# Nanobody edits at a helical site on a Fibrobacter DUF3791 protein

A serine on one helix of the target, the DUF3791 domain-containing protein from Fibrobacter, lay where the CDR1, CDR3 and framework of a nanobody converged. All structures and binding outcomes were computational estimates, and none was measured.

Target sequence: MADKYKIPYVNMCIRLFARRFQMTLQGAADYLCKFKGIRFLDDCYPSEHLLPVEDALDDLVAVCKNNGGSIG

Starting nanobody: EVQLVESGGGLVKPGGSLRLSCAASGFTGNWHRQAWFRQAPGKEREFVSKILSSGSTLYADSVKGRFTISRDNAKNSLYLQMNSLRAEDTAVYYCARVMQLDNGFQLIWGQGTLVTVSS

Predicted complex (target, then binder):
């Protein structure tokens, strides 16, 4: 039940991340998966979905950079 | 077990100040992200402020210039300095902190501390 809202939220974050950094959807998905961004959204959904989406994207940039990513 | 305990809430007049604290126990590593949220009666919980492991801070527009988030890593504590308080700041304030694990993240919430701003 809770998962039906989380999956659309994660997909929205991938789409908006791709838009912000001018990537393909697959490229953004691969990057966020590789550098623990998707894992962060899954584990921390209860707090992340309460943020304005731009602030949630900032969290994703930071998570990925802390885990080896270079974007942002 | 990791626990967060908020303190520092209370009754204050408009224009006043309060300092909230969030002390952690059961975890001694670095927090990936630490944040304050609040929930007024009859409203959804809303974002107030966050601080990332890098030290970068962000604030909701409604509190910018009045609230300051800070941390003390040695005391494993997070703070919210609230100045120029207004009636609309009345809410239960929650600490929410994230630690990175080997294979994921753990989000932990405190129980909340009540702030009442009233004449």
């Amino acid at each position: 039940m809770a998962d039906k809202y989380k999956i659309p939220y994660v997909n929205m974050c991938i789409r908006l991340f791709a838009r912000r950094f001018q990537m393909t959807l697959q490229g953004a998905a691969d990057y966020l998966c590789k550098f623990k961004g998707i894992r962060f959204l899954d584990d921390c959904y209860p707090s992340e979905h309460l943020l304005p989406v731009e602030d949630a994207l900032d969290d994703l940039v930071a998570v990925c950079k802390n885990n080896g990513g270079s974007i942002g | 077990e990791v626990q967060l305990v908020e303190s520092g809430g209370g009754l204050v007049k408009p224009g006043g100040s309060l300092r909230l604290s969030c002390a952690a126990s059961g975890f001694t590593g670095n927090w990936h992200r630490q944040a304050w949220f609040r929930q007024a009666p009859g409203k959804e919980r809303e974002f107030v402020s966050k601080i990332l492991s890098s030290g970068s801070t962000l604030y909701a527009d409604s509190v910018k210039g009045r609230f300051t988030i800070s941390r003390d890593n040695a005391k494993n504590s997070l703070y919210l300095q609230m100045n120029s308080l207004r009636a609309e700041d009345t809410a239960v304030y929650y600490c929410a902190r994230v630690m990175q694990l080997d294979n994921g993240f753990q989000l932990i919430w405190g129980q909340g501390t009540l702030v009442t701003v009233s004449s």

Numbering ran sequentially along each chain, without an antibody scheme. That serine, target Ser47, met binder Arg33, Phe37, Leu107 and Trp109. Nearby, CDR3 covered target Phe40, Cys44 and Val63, the framework rested on target Leu50 and Leu51, and binder Arg33 and Lys50 paired with acidic residues. Each trial edited the working design, the best so far, and only improvements were carried forward.

## Trial 1: L107I

L107I in CDR3 was predicted to impair binding. Leucine had rested against target Cys44, Pro46 and Ser47, whereas isoleucine reached only Ser47. Moving the branch nearer the backbone probably cost packing and offered nothing in return.

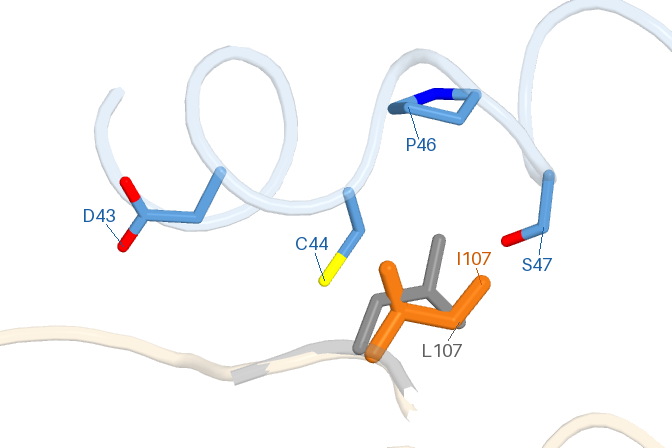
L107I, with the old side chain gray, the new one orange and target Asp43, Cys44, Pro46 and Ser47 blue. In every panel, a dashed line is a polar contact in that particular model; the text follows the consensus of the predictions, so the two can differ.

## Trial 2: H32L/G104E

H32L/G104E outperformed the start in silico and became the working design. In CDR1, His32 had hydrogen-bonded to target Asn66, while Leu32 lay against the nonpolar target residues Phe40 and Val63. In CDR3, Glu104 formed a salt bridge with target Arg39, which glycine had only grazed, although binder Asn103 lost its backbone hydrogen bond to that arginine. Hydrophobic burial, charge pairing or both could explain the gain.

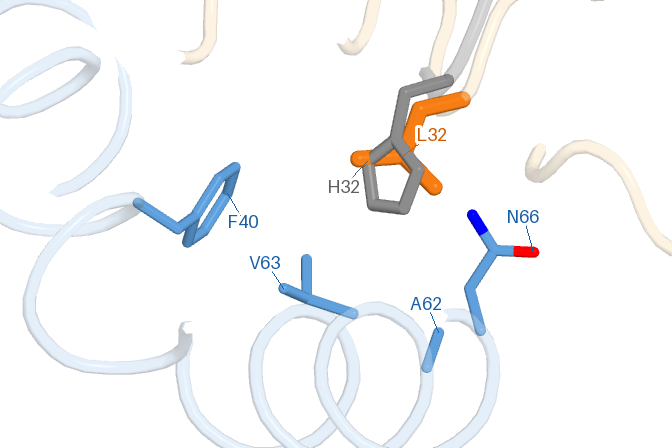
H32L beside target Phe40, Ala62, Val63 and Asn66.

## Trial 3: L52A/F105V

L52A/F105V was expected to reduce affinity sharply, and the complex could not be modelled reliably. Binder Phe105 in CDR3 had nestled among target Lys36, Arg39, Phe40, Asp43 and Val63, while Leu52 in CDR2 had only brushed target Asp59. Valine may have been too small for the phenylalanine's pocket, but the edits were not separated.

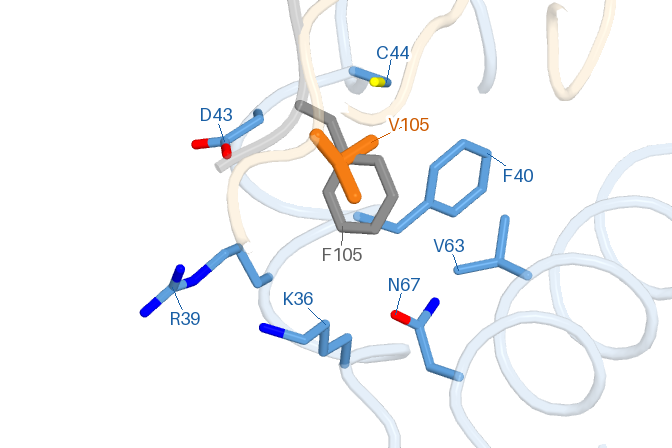
F105V with target residues including Arg39, Phe40, Asp43 and Val63.

## Trial 4: L107V

L107V underperformed in silico. Valine kept contact with target Cys44 and Ser47 but missed Pro46. Binder Leu32 and Phe37 also lost their packing against target Phe40 and Ser47, respectively, while binder Lys50 gained some against target Asp59. Together with isoleucine, this suggested that β-branched side chains fitted position 107 poorly.

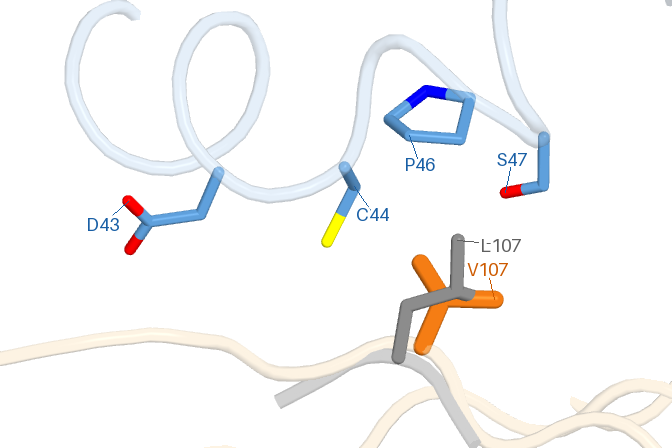
L107V near target Asp43, Cys44, Pro46 and Ser47.

## Trial 5: M99R

M99R in CDR3 was predicted to improve binding and was carried forward. Neither methionine nor arginine made a lasting contact with the target, so the contacts did not explain the gain.

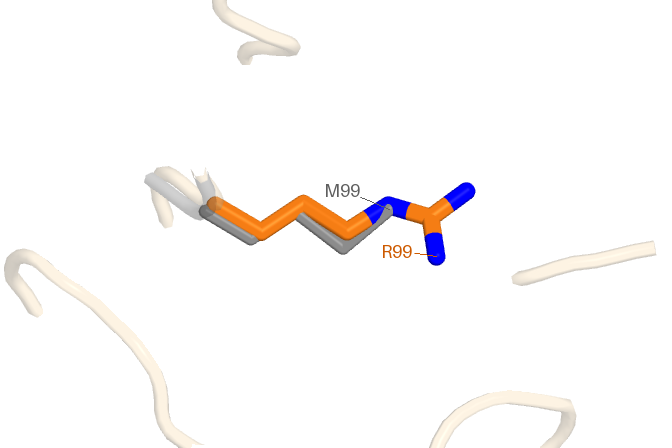
M99R, with no target residue close enough to be drawn.

## Trial 6: V98F/F105M

V98F/F105M underperformed severely in silico, leaving no dependable model of the complex. Binder Val98 in CDR3 had touched target Cys44, next to the pocket holding binder Phe105. A bulky ring at 98 may have crowded that surface, or flexible methionine may have been a poor substitute for the flat ring at 105.

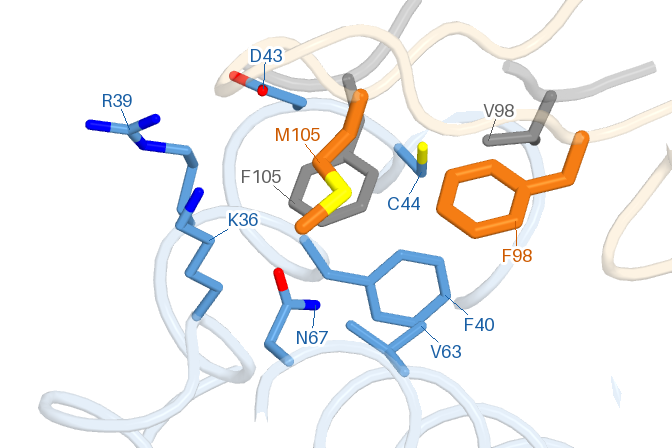
V98F/F105M with target residues including Phe40, Asp43, Cys44 and Val63.

## Trial 7: V98K/E104G

V98K/E104G was predicted to impair binding greatly, and the nanobody's placement became uncertain. The edits put a charge where binder Val98 had made nonpolar contact with target Cys44, and removed the glutamate that paired with target Arg39. Either could have contributed.

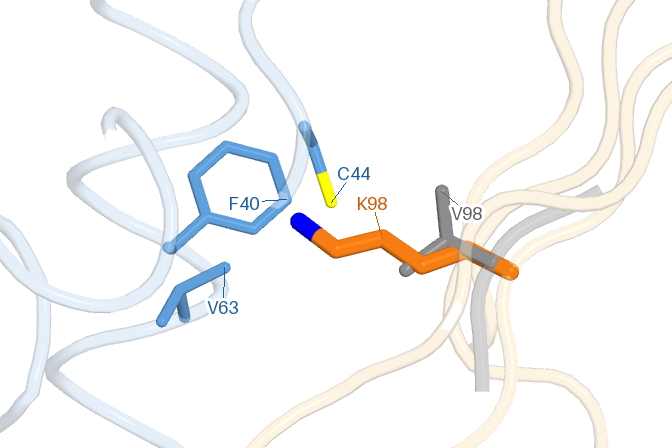
V98K laid onto the earlier design's pose, with target Phe40, Cys44 and Val63.

## Trial 8: L52M/L107E

L52M/L107E left expected affinity about the same. Binder Met52 pressed against target Asp59, which leucine had scarcely reached. Binder Glu107 preserved leucine's packing and added hydrogen bonds to the backbone and side chain of target Ser47. The cost of stripping water from a carboxylate may have offset those bonds.

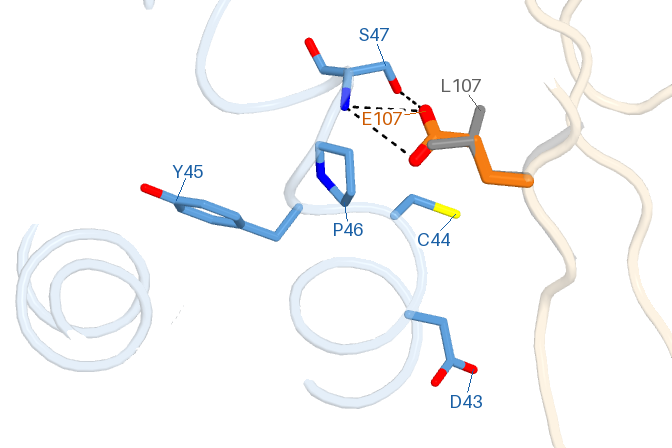
L107E beside target Asp43 through Ser47.

## Trial 9: V98I/L107E

V98I/L107E roughly matched the working design in silico. The larger Ile98 reached target Phe40 as well as Cys44, and binder Glu107 again hydrogen-bonded to target Ser47. A modest aliphatic extension appeared tolerable at 98, but the added contacts brought no net advantage.

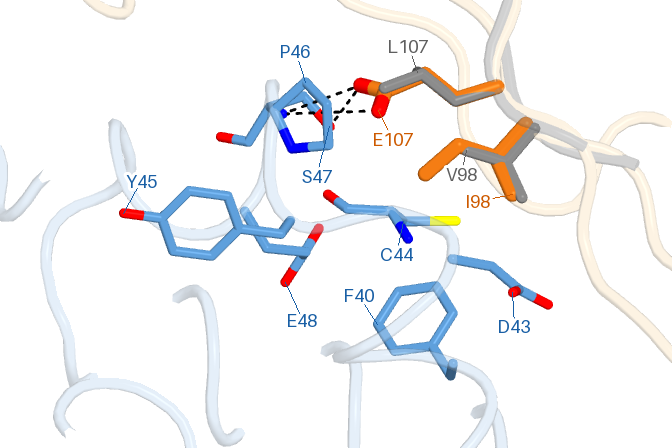
V98I/L107E with target residues including Phe40, Cys44, Pro46 and Ser47.

## Trial 10: R45Y/F47K

The framework edits R45Y/F47K were expected to reduce affinity. Tyr45 lay against target Leu50, as arginine had. Lys47 kept contact with target Leu51 but traded Pro52 for a salt bridge with Asp55. Binder Lys50 also gained a bridge to that aspartate, and binder Trp109 reached target Leu50. These additions apparently failed to compensate for replacing the arginine, the phenylalanine or both.

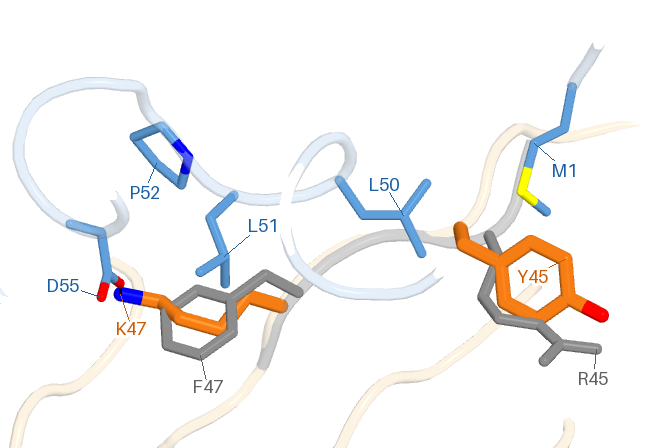
R45Y/F47K near target Met1, Leu50, Leu51, Pro52 and Asp55.

## Trial 11: L52N

Predicted binding changed little with L52N. Like leucine, asparagine only skimmed target Asp59, consistent with a peripheral position. Elsewhere, binder Trp109 gained contact with target Pro46, and binder Lys50 lost its hydrogen bond to the backbone of target Asp55.

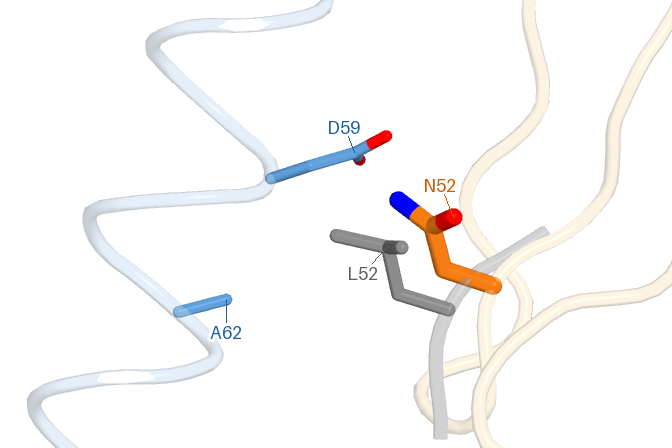
L52N beside target Asp59 and Ala62.

## Trial 12: F105W

F105W underperformed in silico by a wide margin. Tryptophan retained most of phenylalanine's contacts, including the backbone hydrogen bond to target Asp43, but no longer packed against that residue. Binder Glu104 also came close to the same aspartate. The larger ring probably shifted the loop and brought like charges together.

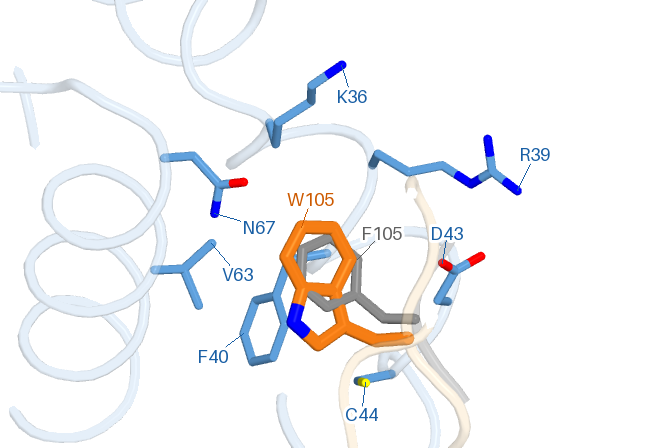
F105W among target residues including Lys36, Arg39, Phe40 and Asp43.

## Trial 13: L107D

L107D was predicted to leave binding essentially unchanged. Aspartate packed only against target Cys44 but hydrogen-bonded to the backbone and side chain of target Ser47. Those bonds plausibly repaid the lost packing, as the side chains of isoleucine and valine could not.

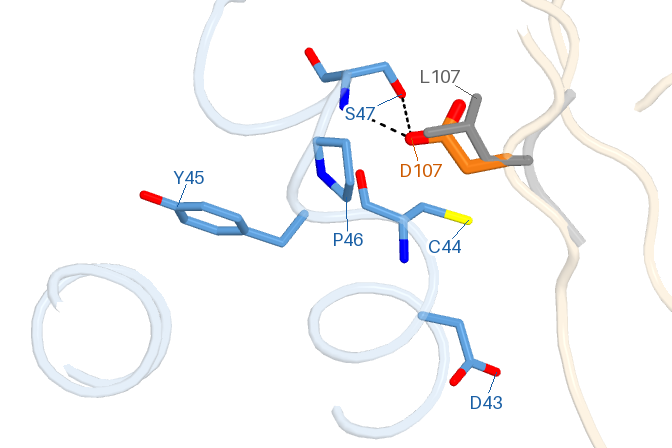
L107D alongside target Asp43 through Ser47.

## Trial 14: L58S/L107D

L58S/L107D was expected to enhance affinity, and both edits entered the working design. In CDR2, Ser58 hydrogen-bonded to target Asp55, where leucine had offered only nonpolar contact. Binder Asp107 touched target Cys44 and Ser47 and hydrogen-bonded to the latter. Binder Lys50 gained packing and a salt bridge with target Asp55, and binder Arg33 settled against target Asp59. Because L107D alone had been neutral, the gain probably depended on Ser58, a polar partner for the carboxylate, acting alone or with Asp107.

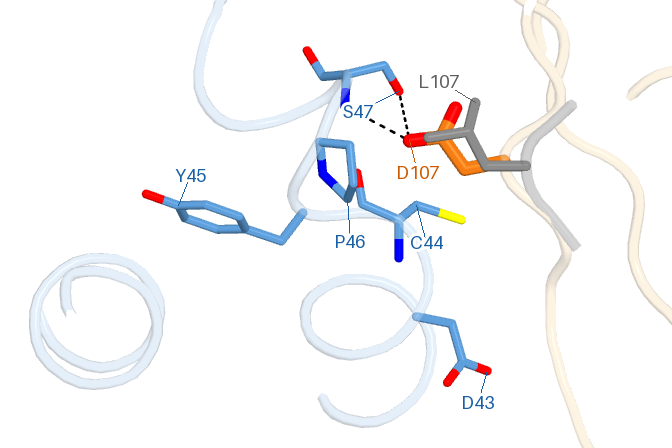
L107D with target Asp43, Cys44, Tyr45, Pro46 and Ser47.

## Trial 15: D102Q

D102Q in CDR3 performed on a par with the working design in silico. Both residues hydrogen-bonded to target Lys36 through their own backbone, which may explain why the side chain mattered little. Binder Asp107 lost its packing against target Ser47.

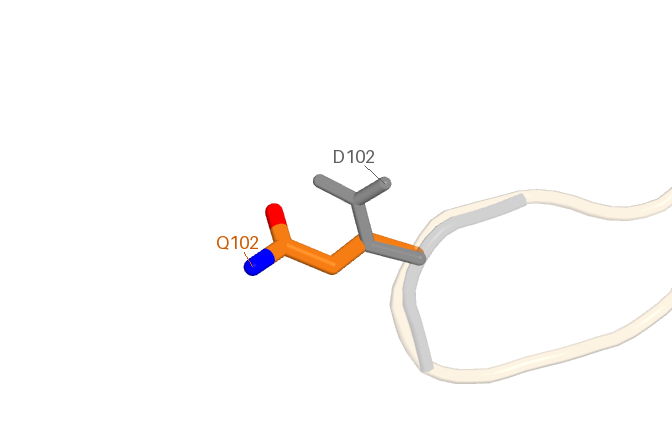
D102Q, with no target residue near enough to show.

## Trial 16: N103E/F105H

N103E/F105H had little effect on expected affinity. Binder Glu103 maintained the backbone hydrogen bond to target Arg39. His105 held on to target Phe40 and Asp43 but lost Lys36, Arg39 and Val63, and binder Asp102 gave up its bond to target Lys36. A compact, flat ring seemed sufficient for the pocket, at least alongside Glu103.

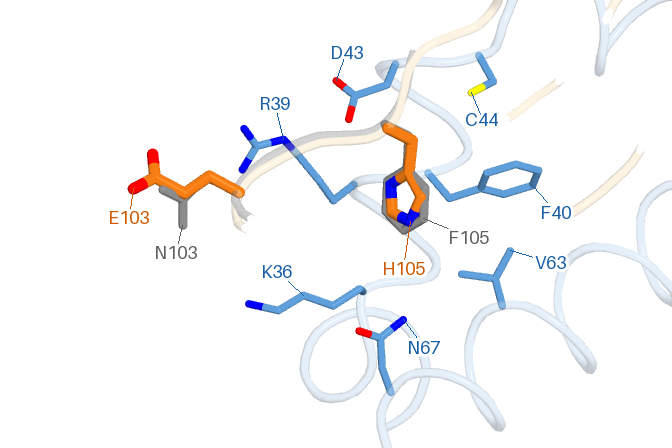
N103E/F105H with target residues including Lys36, Arg39, Phe40 and Asp43.

## Trial 17: D102Y

D102Y was predicted neither to improve nor to impair binding appreciably. Tyrosine formed no persistent contact, so the backbone hydrogen bond from position 102 to target Lys36 appeared dispensable.

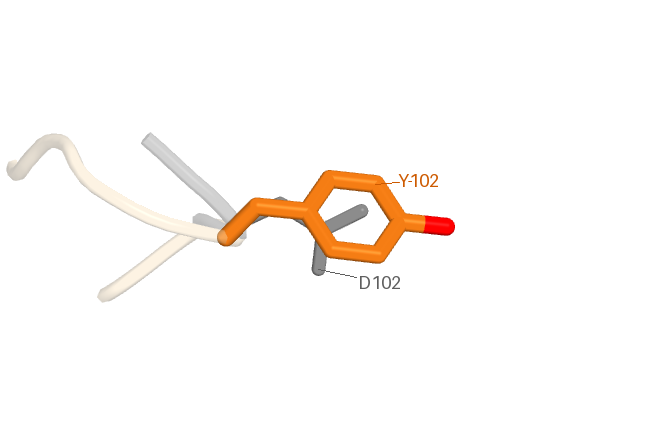
D102Y, with no target residue within drawing range.

## Trial 18: K50R/E104W

K50R/E104W underperformed in silico. In CDR2, Arg50 kept the salt bridge to target Asp59 but lost all of lysine's contacts with target Asp55. Binder Glu104 by now only grazed target Arg39 and Asp43, as did tryptophan. Binder Arg33, Asp107 and Trp109 also lost some packing. Disengagement from Asp55 was a plausible cause, although neither edit was tested alone.

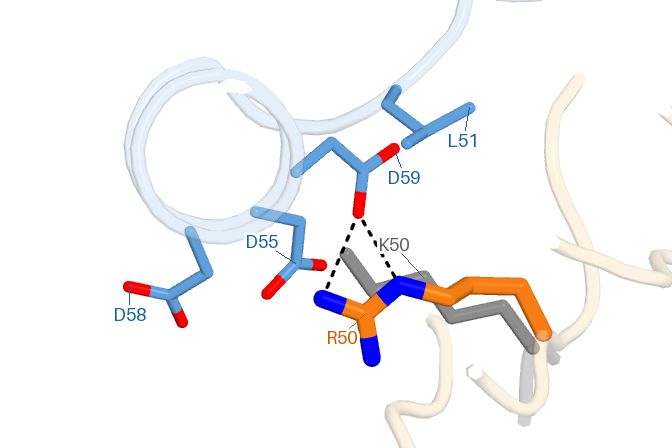
K50R near target Leu51, Asp55, Asp58 and Asp59.

## Trial 19: F47H/D107L

With F47H/D107L, predicted binding stayed about level. Framework His47 touched target Leu51 but not Pro52, while binder Leu107 exchanged the hydrogen bonds to target Ser47 for packing against Pro46. Binder Arg33 and Trp109 lost packing against target Asp59 and Leu50, respectively. The result was consistent with leucine and aspartate being comparable at 107.

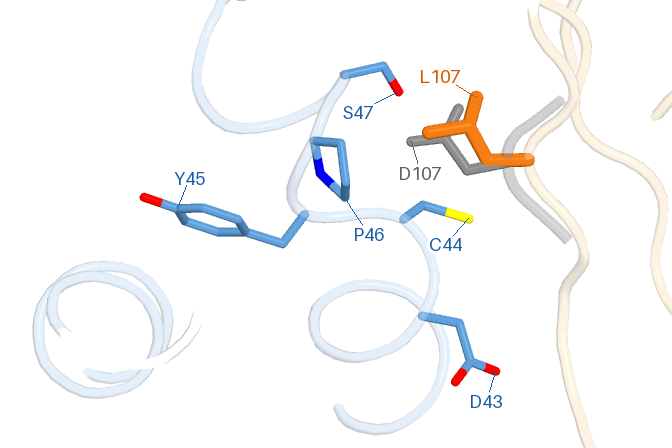
D107L beside target Asp43 through Ser47.

## Final design: H32L/L58S/M99R/G104E/L107D

The best design came from trial 14 and retained the edits of trials 2 and 5. It far outperformed the start in silico, and its interface was predicted with confidence.

Final sequence: EVQLVESGGGLVKPGGSLRLSCAASGFTGNWLRQAWFRQAPGKEREFVSKILSSGSTSYADSVKGRFTISRDNAKNSLYLQMNSLRAEDTAVYYCARVRQLDNEFQDIWGQGTLVTVSS

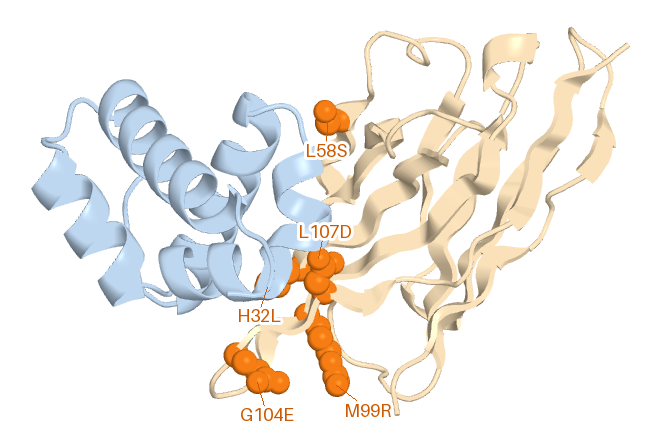
The whole final complex, with the target pale blue, the binder pale orange and side chains that differ from the start as orange spheres.

## What the predictions favored

In CDR3, the predictions favored a compact aromatic ring at 105 against target Phe40 and Asp43: phenylalanine, or histidine alongside Glu103. Position 98 suited valine or isoleucine at target Cys44. Position 107 accepted either leucine for packing or an acidic side chain that hydrogen-bonded to target Ser47.

At the target's acidic patch, the favored partners were basic or small and polar: binder Arg33 for Glu48 and Asp59, Lys50 for Asp55 and Asp59, and Ser58 for Asp55. Framework Phe37, Arg45, Phe47 and Trp109 covered the nonpolar stretch from target Leu50 to Pro52. Binder Leu32 and Glu104 were favored as a pair and Arg99 alone, although none was a main contact in the final model. Positions 52 and 102 tolerated the single edits tried.

The predictions argued against tryptophan at 105 and β-branched residues at 107. With less certainty, because the edits came in pairs, they also disfavored valine or methionine at 105, a ring or a positive charge at 98, arginine at 50 with tryptophan at 104, and tyrosine at 45 with lysine at 47.